# Substitutions in a nanobody directed at a Streptomyces NTF2 family protein

Target, a nuclear transport factor 2 (NTF2) family protein from an unclassified Streptomyces: MTPTSEPAREAEPLHIAKKYVSCYNDQNYDELTAILHPRSFRFSHHNRGVYAESAAEFVELLRRMGAEVFPDRRFTAIRSAHVFDDVVLLDTRWSGRPIVTVPGRFEAGTELVMYIKSLIVVDDGVISEIRDHN

Starting nanobody: QVQLVESGGGLVQAGGSLRLSCAASGSIFRRADMGWYRQAPGKQRDFLAVITPSGSTEYADSVKGRFTISRDNAKNTAYLQMNSLKVEDTAVYYCAAIILVKGALIYWGQGTQVTVSS

The predicted pose of the binder on its target:
């Protein structure tokens, strides 16, 4: 092993996608911001459109969701990951126990589980797009 | 920061109609599911109707055929048309904006009173 080698490389996009998952789970918003494109990041949901047009907007939505609705939310598993060039397709299990009830959607104290497929685009070593399907 | 303001509540005779409005401030409206809920004294808040950004709707069984949810994206406003009102429809009606971001983020209005008299 050479002491001066570059960091080990699983496919760089996969490493960054896993870092996104860990930052999300740890609610580490400073590190999350550092891996999002500073000028062109966007977040969308398939069939619903763009939810955030900047890293700051996305991080704020996540912060509020964690503070106000799902304090313990996390990705509990990466069920599969596929890498093609600069694109990562993650299939994840997500769960959270809400602290409020929204009738017809979820009840306070009752675990909500979702399976989320995310398309994650990496550009210049940071995430430029996340598109969710669930 | 997002505010939702309901209007159109009031007193109405049974069999009558009311149209509730929910005006949203900020840019959130285009991205949100918009919903209507109601809460009678001493009861839980009940789901009534929801409409997605693209216009797909879902209704609670108790109001199907009598209530219609709609939205006007140019005006950042959602509506609930309530027909054939009954005394049991008396409640405070709440507008909700629901953002689906790896879970949900919910914005609530302050509520508007609807009273249906016999």
């Amino acid at each position: 092993m050479t002491p001066t080698s570059e960091p080990a490389r699983e496919a760089e996009p996969l490493h960054i996608a896993k870092k996104y998952v860990s930052c999300y789970n740890d609610q580490n918003y400073d590190e999350l911001t550092a891996i999002l494109h500073p000028r062109s990041f966007r977040f969308s949901h398939h069939n619903r459109g763009v939810y955030a047009e900047s890293a700051a907007e996305f991080v704020e939505l996540l912060r509020r969701m964690g503070a106000e609705v799902f304090p313990d939310r996390r990705f509990t598993a990466i069920r599969s990951a596929h890498v093609f060039d600069d694109v990562v397709l993650l299939d994840t299990r997500w769960s959270g126990r809400p602290i409020v009830t929204v009738p017809g959607r979820f009840e306070a104290g009752t675990e909500l589980v979702m399976y989320i497929k995310s398309l994650i685009v990496v550009d210049d070593g940071v995430i430029s797009e996340i598109r969710d399907h669930n | 920061q997002v505010q939702l303001v309901e209007s159109g509540g009031g007193l109405v005779q049974a069999g009558g109609s009311l149209r509730l409005s929910c005006a949203a401030s900020g840019s959130i409206f285009r991205r949100a599911d918009m919903g209507w809920y109601r809460q009678a004294p001493g009861k839980q808040r009940d789901f009534l109707a929801v409409i997605t950004p693209s216009g797909s709707t879902e209704y609670a069984d108790s109001v199907k055929g009598r209530f219609t949810i709609s939205r006007d994206n140019a005006k950042n406003t959602a509506y609930l048309q309530m027909n054939s009102l009954k005394v049991e429809d008396t409640a405070v009606y709440y507008c909700a904006a629901i953002i689906l971001v790896k879970g949900a983020l919910i914005y609530w209005g302050q509520g508007t009173q609807v009273t249906v008299s016999s």

Residues are numbered sequentially along each chain, not by an antibody scheme. All structures and outcomes here were computed, and none comes from a binding measurement.

The site combined helical residues of the target (Y20, Y24, L61, R64), strand residues (F43, F75, W94, D132) and a loop bearing V102, P103, R105 and F106. The nanobody engaged it mainly through CDR3, with further contacts from CDR1 and the framework. Each round was compared with the baseline, the best design up to that point. Substitutions always refer to the binder.

## Round 1: R31I+G103P

In CDR1, R31 formed a salt bridge with target E57 and hydrogen-bonded to the backbone of target V50 and Y51. In CDR3, G103 only grazed target F70, W94 and M114. The pair was predicted to weaken binding and was discarded.

The variant could not be placed reliably on the target. Isoleucine cannot make arginine's polar contacts, and proline restricts a backbone that glycine leaves flexible, so either could have been responsible.

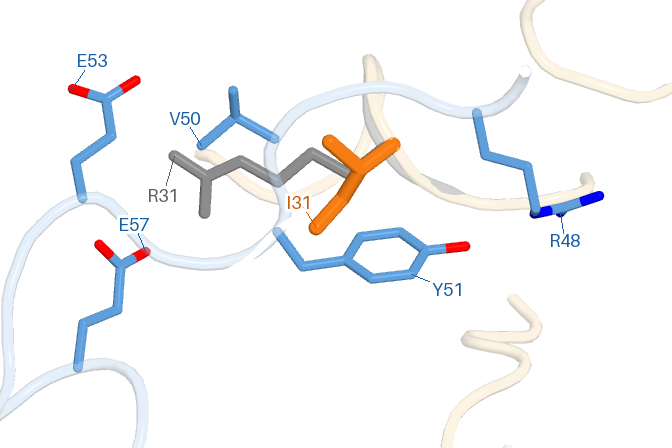
R31I, laid onto the earlier pose near target V50, Y51 and E57, with the old side chain gray, the new one orange and target residues blue. These views use one predicted model apiece and draw its polar contacts as dashes; the discussion ignores those that don't recur across predictions.

## Round 2: V101F+K102R

In CDR3, V101 packed against target F43 and L61. K102 formed a salt bridge with target D132, hydrogen-bonded to Y20 and S118, and lay against Y24 and F75. Predicted binding was improved, and this variant became the baseline.

The pose shifted. F101 contacted target F43, V50 and L62, while R102 kept the salt bridge and extended its packing to target M65, W94 and I116. Binder Y37 gained a hydrogen bond to the target T101 backbone, and binder D33 lost its salt bridge with target R48. The larger side chains probably filled the hydrophobic site better, though their contributions could not be separated.

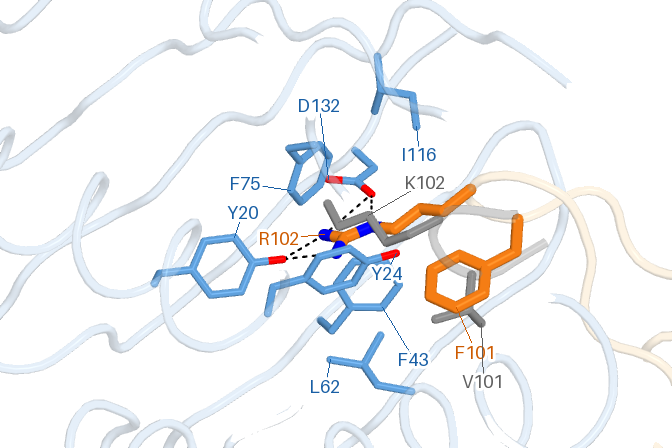
V101F+K102R with target Y20, Y24, F43, L62 and D132.

## Round 3: I98Y+R102N

I98 of CDR3 rested on target V102, and R102 paired with target D132 amid largely aromatic neighbors. Predicted binding was weaker, so the baseline stood.

Y98 added contacts with target R105 and F106. N102 hydrogen-bonded to target D132 but packed only against Y24. Asparagine may have been too small for this pocket, although the tyrosine could also have contributed.

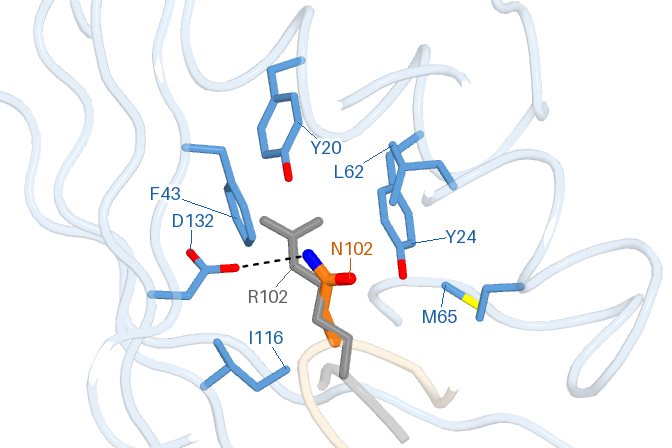
R102N with target Y20, Y24, M65, I116 and D132.

## Round 4: F101N+A104M

F101 sat against target F43, V50 and L62, and A104 of CDR3 against target F106. The combination was predicted to be strongly deleterious and was dropped.

No reliable pose emerged. Plausible causes were a polar amide in a hydrophobic patch, crowding by the long methionine, or both.

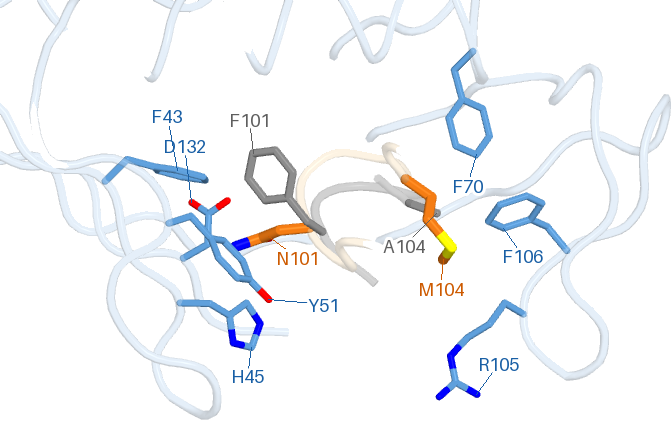
F101N+A104M with target F43, H45, F70 and F106.

## Round 5: L105W

L105 of CDR3 packed on helical M65 of the target. Tryptophan was predicted to weaken binding greatly, and leucine was retained.

The model again gave no dependable placement. Since this was the only change, the indole was probably too bulky to lie against the helix.

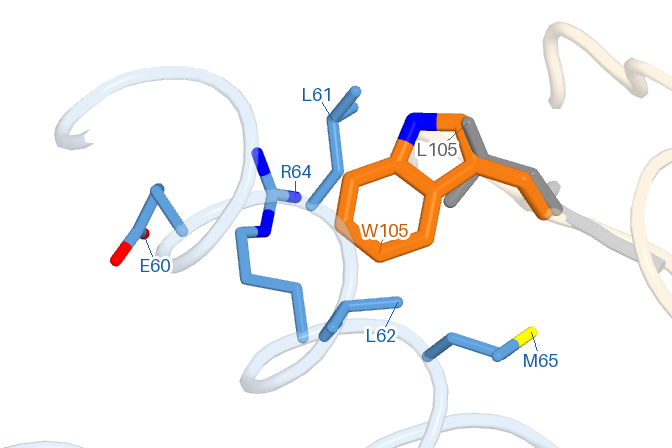
L105W with target L61, R64 and M65.

## Round 6: R102H

R102 bridged to target D132, hydrogen-bonded to Y20 and packed on Y24, M65, F75, W94 and I116. The substitution was predicted to be beneficial and was carried forward.

H102 hydrogen-bonded to target Y24 and D132 and kept most of the packing. Neighboring binder F101 gained contacts with target F58 and L61. The salt bridge was therefore dispensable in the model, perhaps because a compact ring with polar nitrogens suited an aromatic pocket containing a carboxylate.

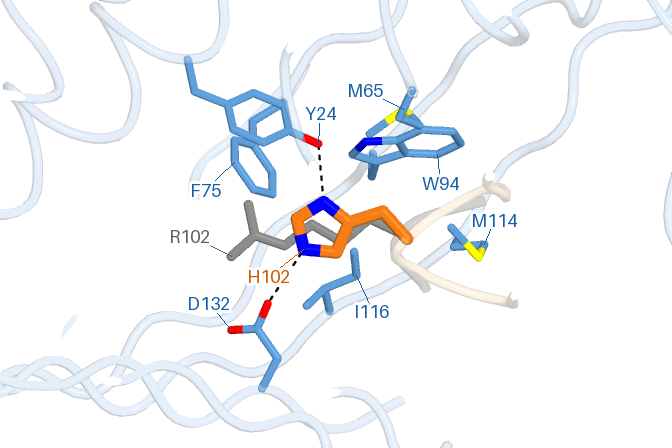
R102H with target Y24, M65, W94, I116 and D132.

## Round 7: F101M

F101 now contacted target F43, V50, F58, L61 and L62. With methionine, predicted binding was reduced, and the baseline was kept.

M101 touched nearly the same residues, exchanging target V50 for Y51. The contacts alone did not explain the loss, but a rigid aromatic ring may fill this patch better than a flexible chain.

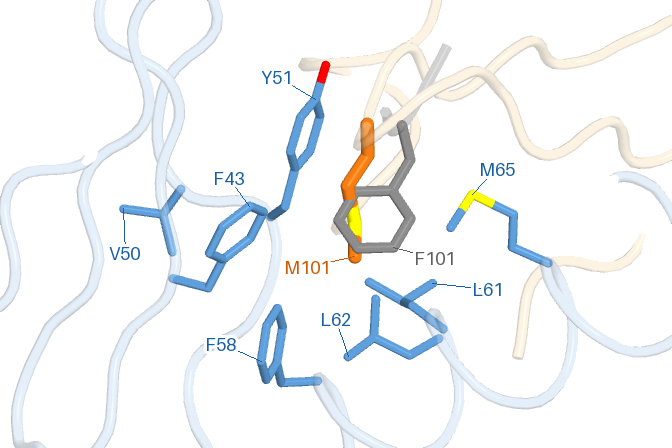
F101M with target F43, V50, Y51, F58, L61 and L62.

## Round 8: T52S+F101Y

T52 of CDR2 made only marginal contact with target R105, whereas F101 occupied the hydrophobic patch around target F43. Predicted binding was much weaker, and neither change was adopted.

S52 had no consistent partner. Y101 gained target H45 but lost F58 and L61. Its hydroxyl may have been poorly accommodated among nonpolar residues, though an effect of the serine could not be excluded.

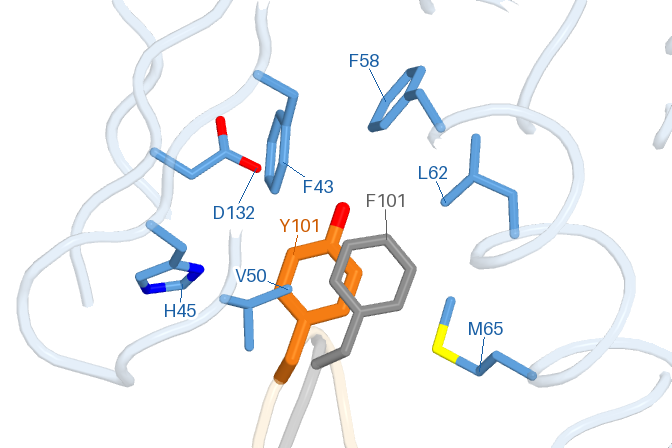
F101Y with target F43, H45, V50, F58 and L62.

## Round 9: L100K+L105M

L100 of CDR3 packed against target R48 and R105, and L105 against target L61, R64 and M65. The pair was predicted to reduce binding sharply and was rejected.

K100 gained a backbone hydrogen bond to target Y51 but brought positive charge close to target R48. M105 lost contact with target L61. Repulsion and poorer helix packing may both have mattered.

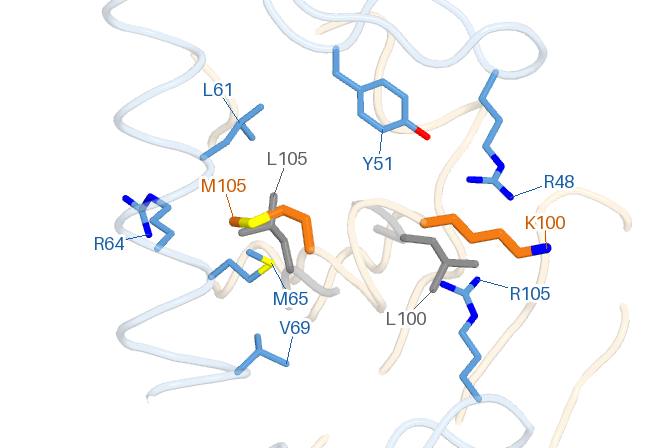
L100K+L105M with target R48, Y51, L61, R64, M65 and R105.

## Round 10: I98V+A104K

I98 and A104 contacted the target loop at V102 and F106, respectively. These substitutions were predicted to be highly deleterious, leaving the baseline in place.

The shorter V98 made no steady contact. K104 still touched target F106, but its charge lay near target R105. Lost packing, repulsion or lysine's size could each have contributed.

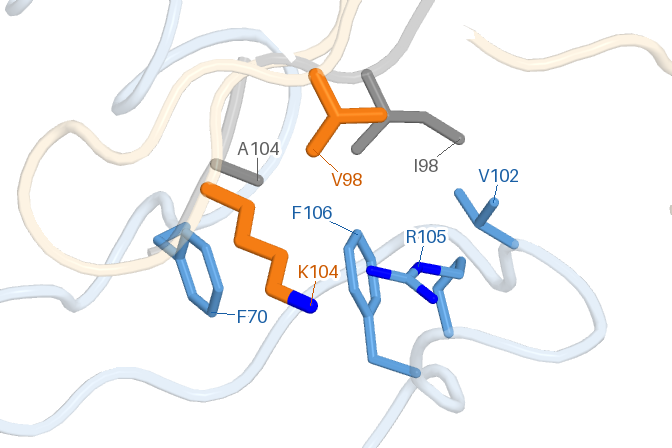
I98V+A104K with target F70, V102, R105 and F106.

## Round 11: L100R

L100 lay against target R48 and R105 without adding any charge. Arginine was predicted to weaken binding and was not kept.

R100 preserved that packing but placed a positive charge beside both target arginines. Repulsion was the likely cause, consistent with the lysine variant in round 9.

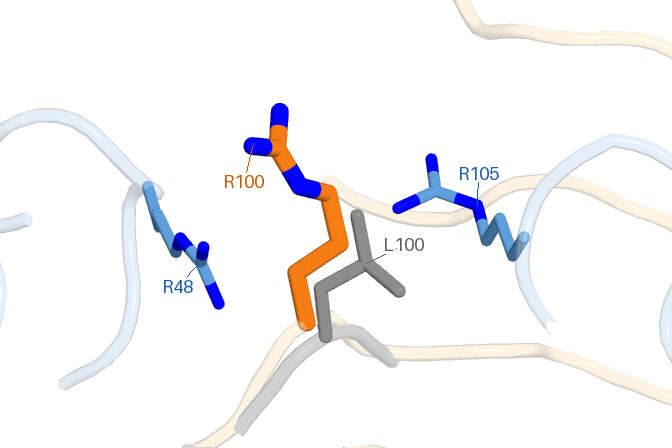
L100R with target R48 and R105.

## Round 12: E58I+L105I

E58 of CDR2 packed on target P103, and L105 on target L61, R64 and M65. Predicted binding was stronger, and both substitutions entered the baseline.

Each isoleucine kept its predecessor's partners, while binder I106 lost a backbone hydrogen bond to target R64, so the contacts did not account for the gain. A nonpolar side chain may suit the proline better than glutamate does, but neither change was tested alone.

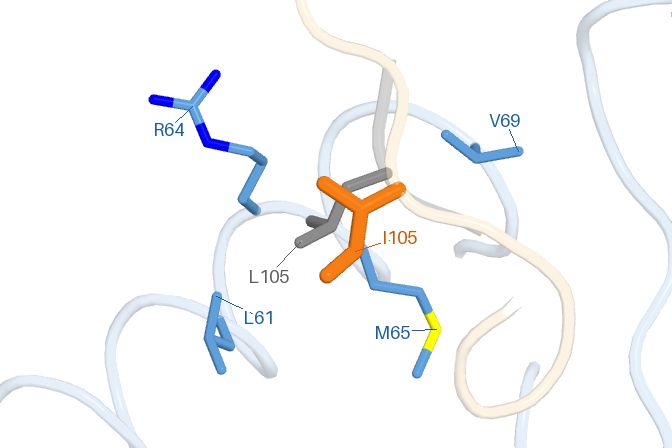
L105I with target L61, R64, M65 and V69.

## Round 13: R31Q+I98L

By this stage R31 packed on target G49, and I98 still rested on target V102. Predicted binding was reduced, so the baseline did not change.

Q31 and L98 retained the same partners. The loss of a charge or the altered branching might have mattered, but the contacts offered no explanation.

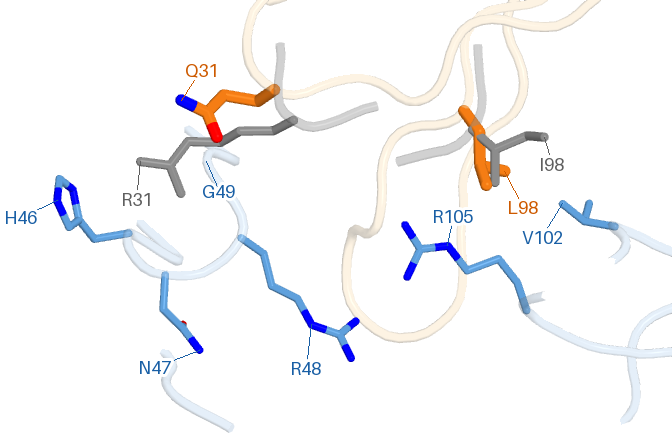
R31Q+I98L with target R48, G49, V102 and R105.

## Round 14: H102K

H102 hydrogen-bonded to target Y24 and D132 and packed on Y24, M65, W94 and I116. Restoring the original lysine was predicted to be deleterious, and histidine stayed.

K102 regained the salt bridge with target D132 and the hydrogen bond to Y20, but did not pack on M65. Binder F101 also lost target L61, and binder I105 lost target M65. As in round 6, histidine seemed to let neighboring residues pack better, which may have outweighed an ion pair.

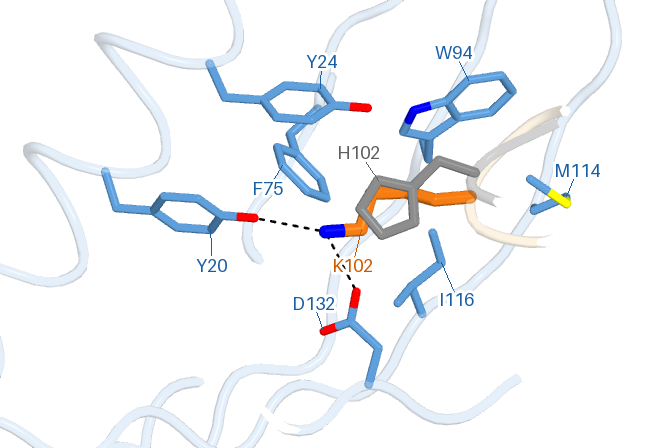
H102K with target Y20, Y24, F75, W94, I116 and D132.

## Round 15: A104T

The methyl group of A104 lay against target F106. Threonine made predicted binding far weaker and was discarded.

T104 still touched target F106, and no lost contact explained the drop. Together with the methionine and lysine variants, this result suggested little tolerance for anything larger than alanine.

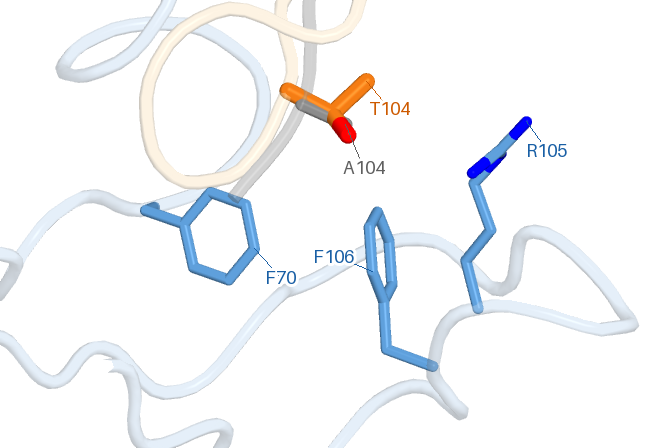
A104T with target F70, R105 and F106.

## Round 16: L100E+H102L

L100 packed on target R48 and R105, while H102 hydrogen-bonded to target Y24 and D132. The pair was predicted to weaken binding and was not adopted.

E100 formed a salt bridge with target R48 but no longer packed on R105. L102 lost histidine's hydrogen bonds and its contact with target W94. Leaving target D132 without that polar partner may have outweighed the new ion pair, although glutamate itself could have been unfavorable.

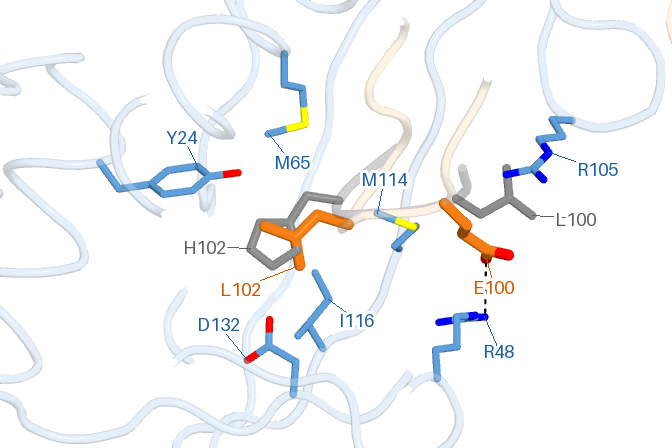
L100E+H102L with target Y24, R48, M65, R105 and D132.

## The final design

The best design was the baseline established in round 12, which differed from the start by E58I+V101F+K102H+L105I. Its interface was modelled with confidence, and its predicted binding was much stronger than that of the starting nanobody.

Final sequence: QVQLVESGGGLVQAGGSLRLSCAASGSIFRRADMGWYRQAPGKQRDFLAVITPSGSTIYADSVKGRFTISRDNAKNTAYLQMNSLKVEDTAVYYCAAIILFHGAIIYWGQGTQVTVSS

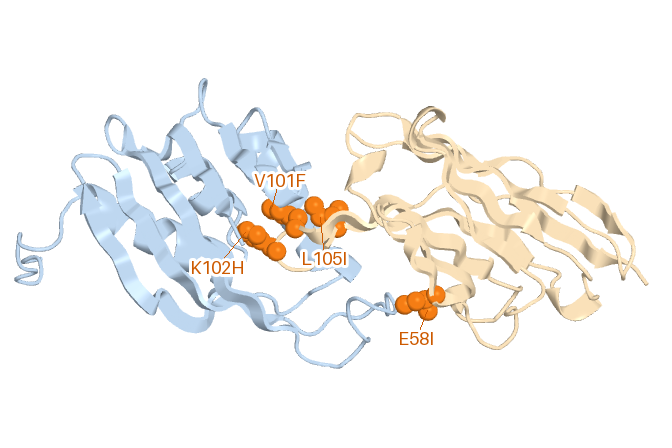
The whole final complex, with the target pale blue, the binder pale orange and the side chains that differ from the start as orange spheres.

## What the predictions favor against this target

CDR3 carried most of the modelled interface. At binder position 101, the predictions favor phenylalanine against target F43, V50, L61 and L62. Methionine was poorer, as were the pairs containing tyrosine or asparagine. At position 102 they favor histidine, which combined aromatic packing with hydrogen bonds to target Y24 and D132 and outperformed both lysine and arginine.

Around these residues, the predictions favor modest nonpolar side chains: alanine at 104 against target F106, leucine at 100 beside target R48 and R105, and isoleucine or leucine at 105 against the helix bearing target L61, R64 and M65. The target's V102 and P103 were covered by binder I98, F47 and I58, although the support for isoleucine at 58 and 98 came only from paired substitutions. Binder D33 and Y37 added polar contacts to the same loop but were never varied.

The predictions argue against enlarging position 104, placing tryptophan at 105, or bringing positive charge to 100. They also caution against judging a design by its salt bridges, since adding one did not ensure stronger predicted binding.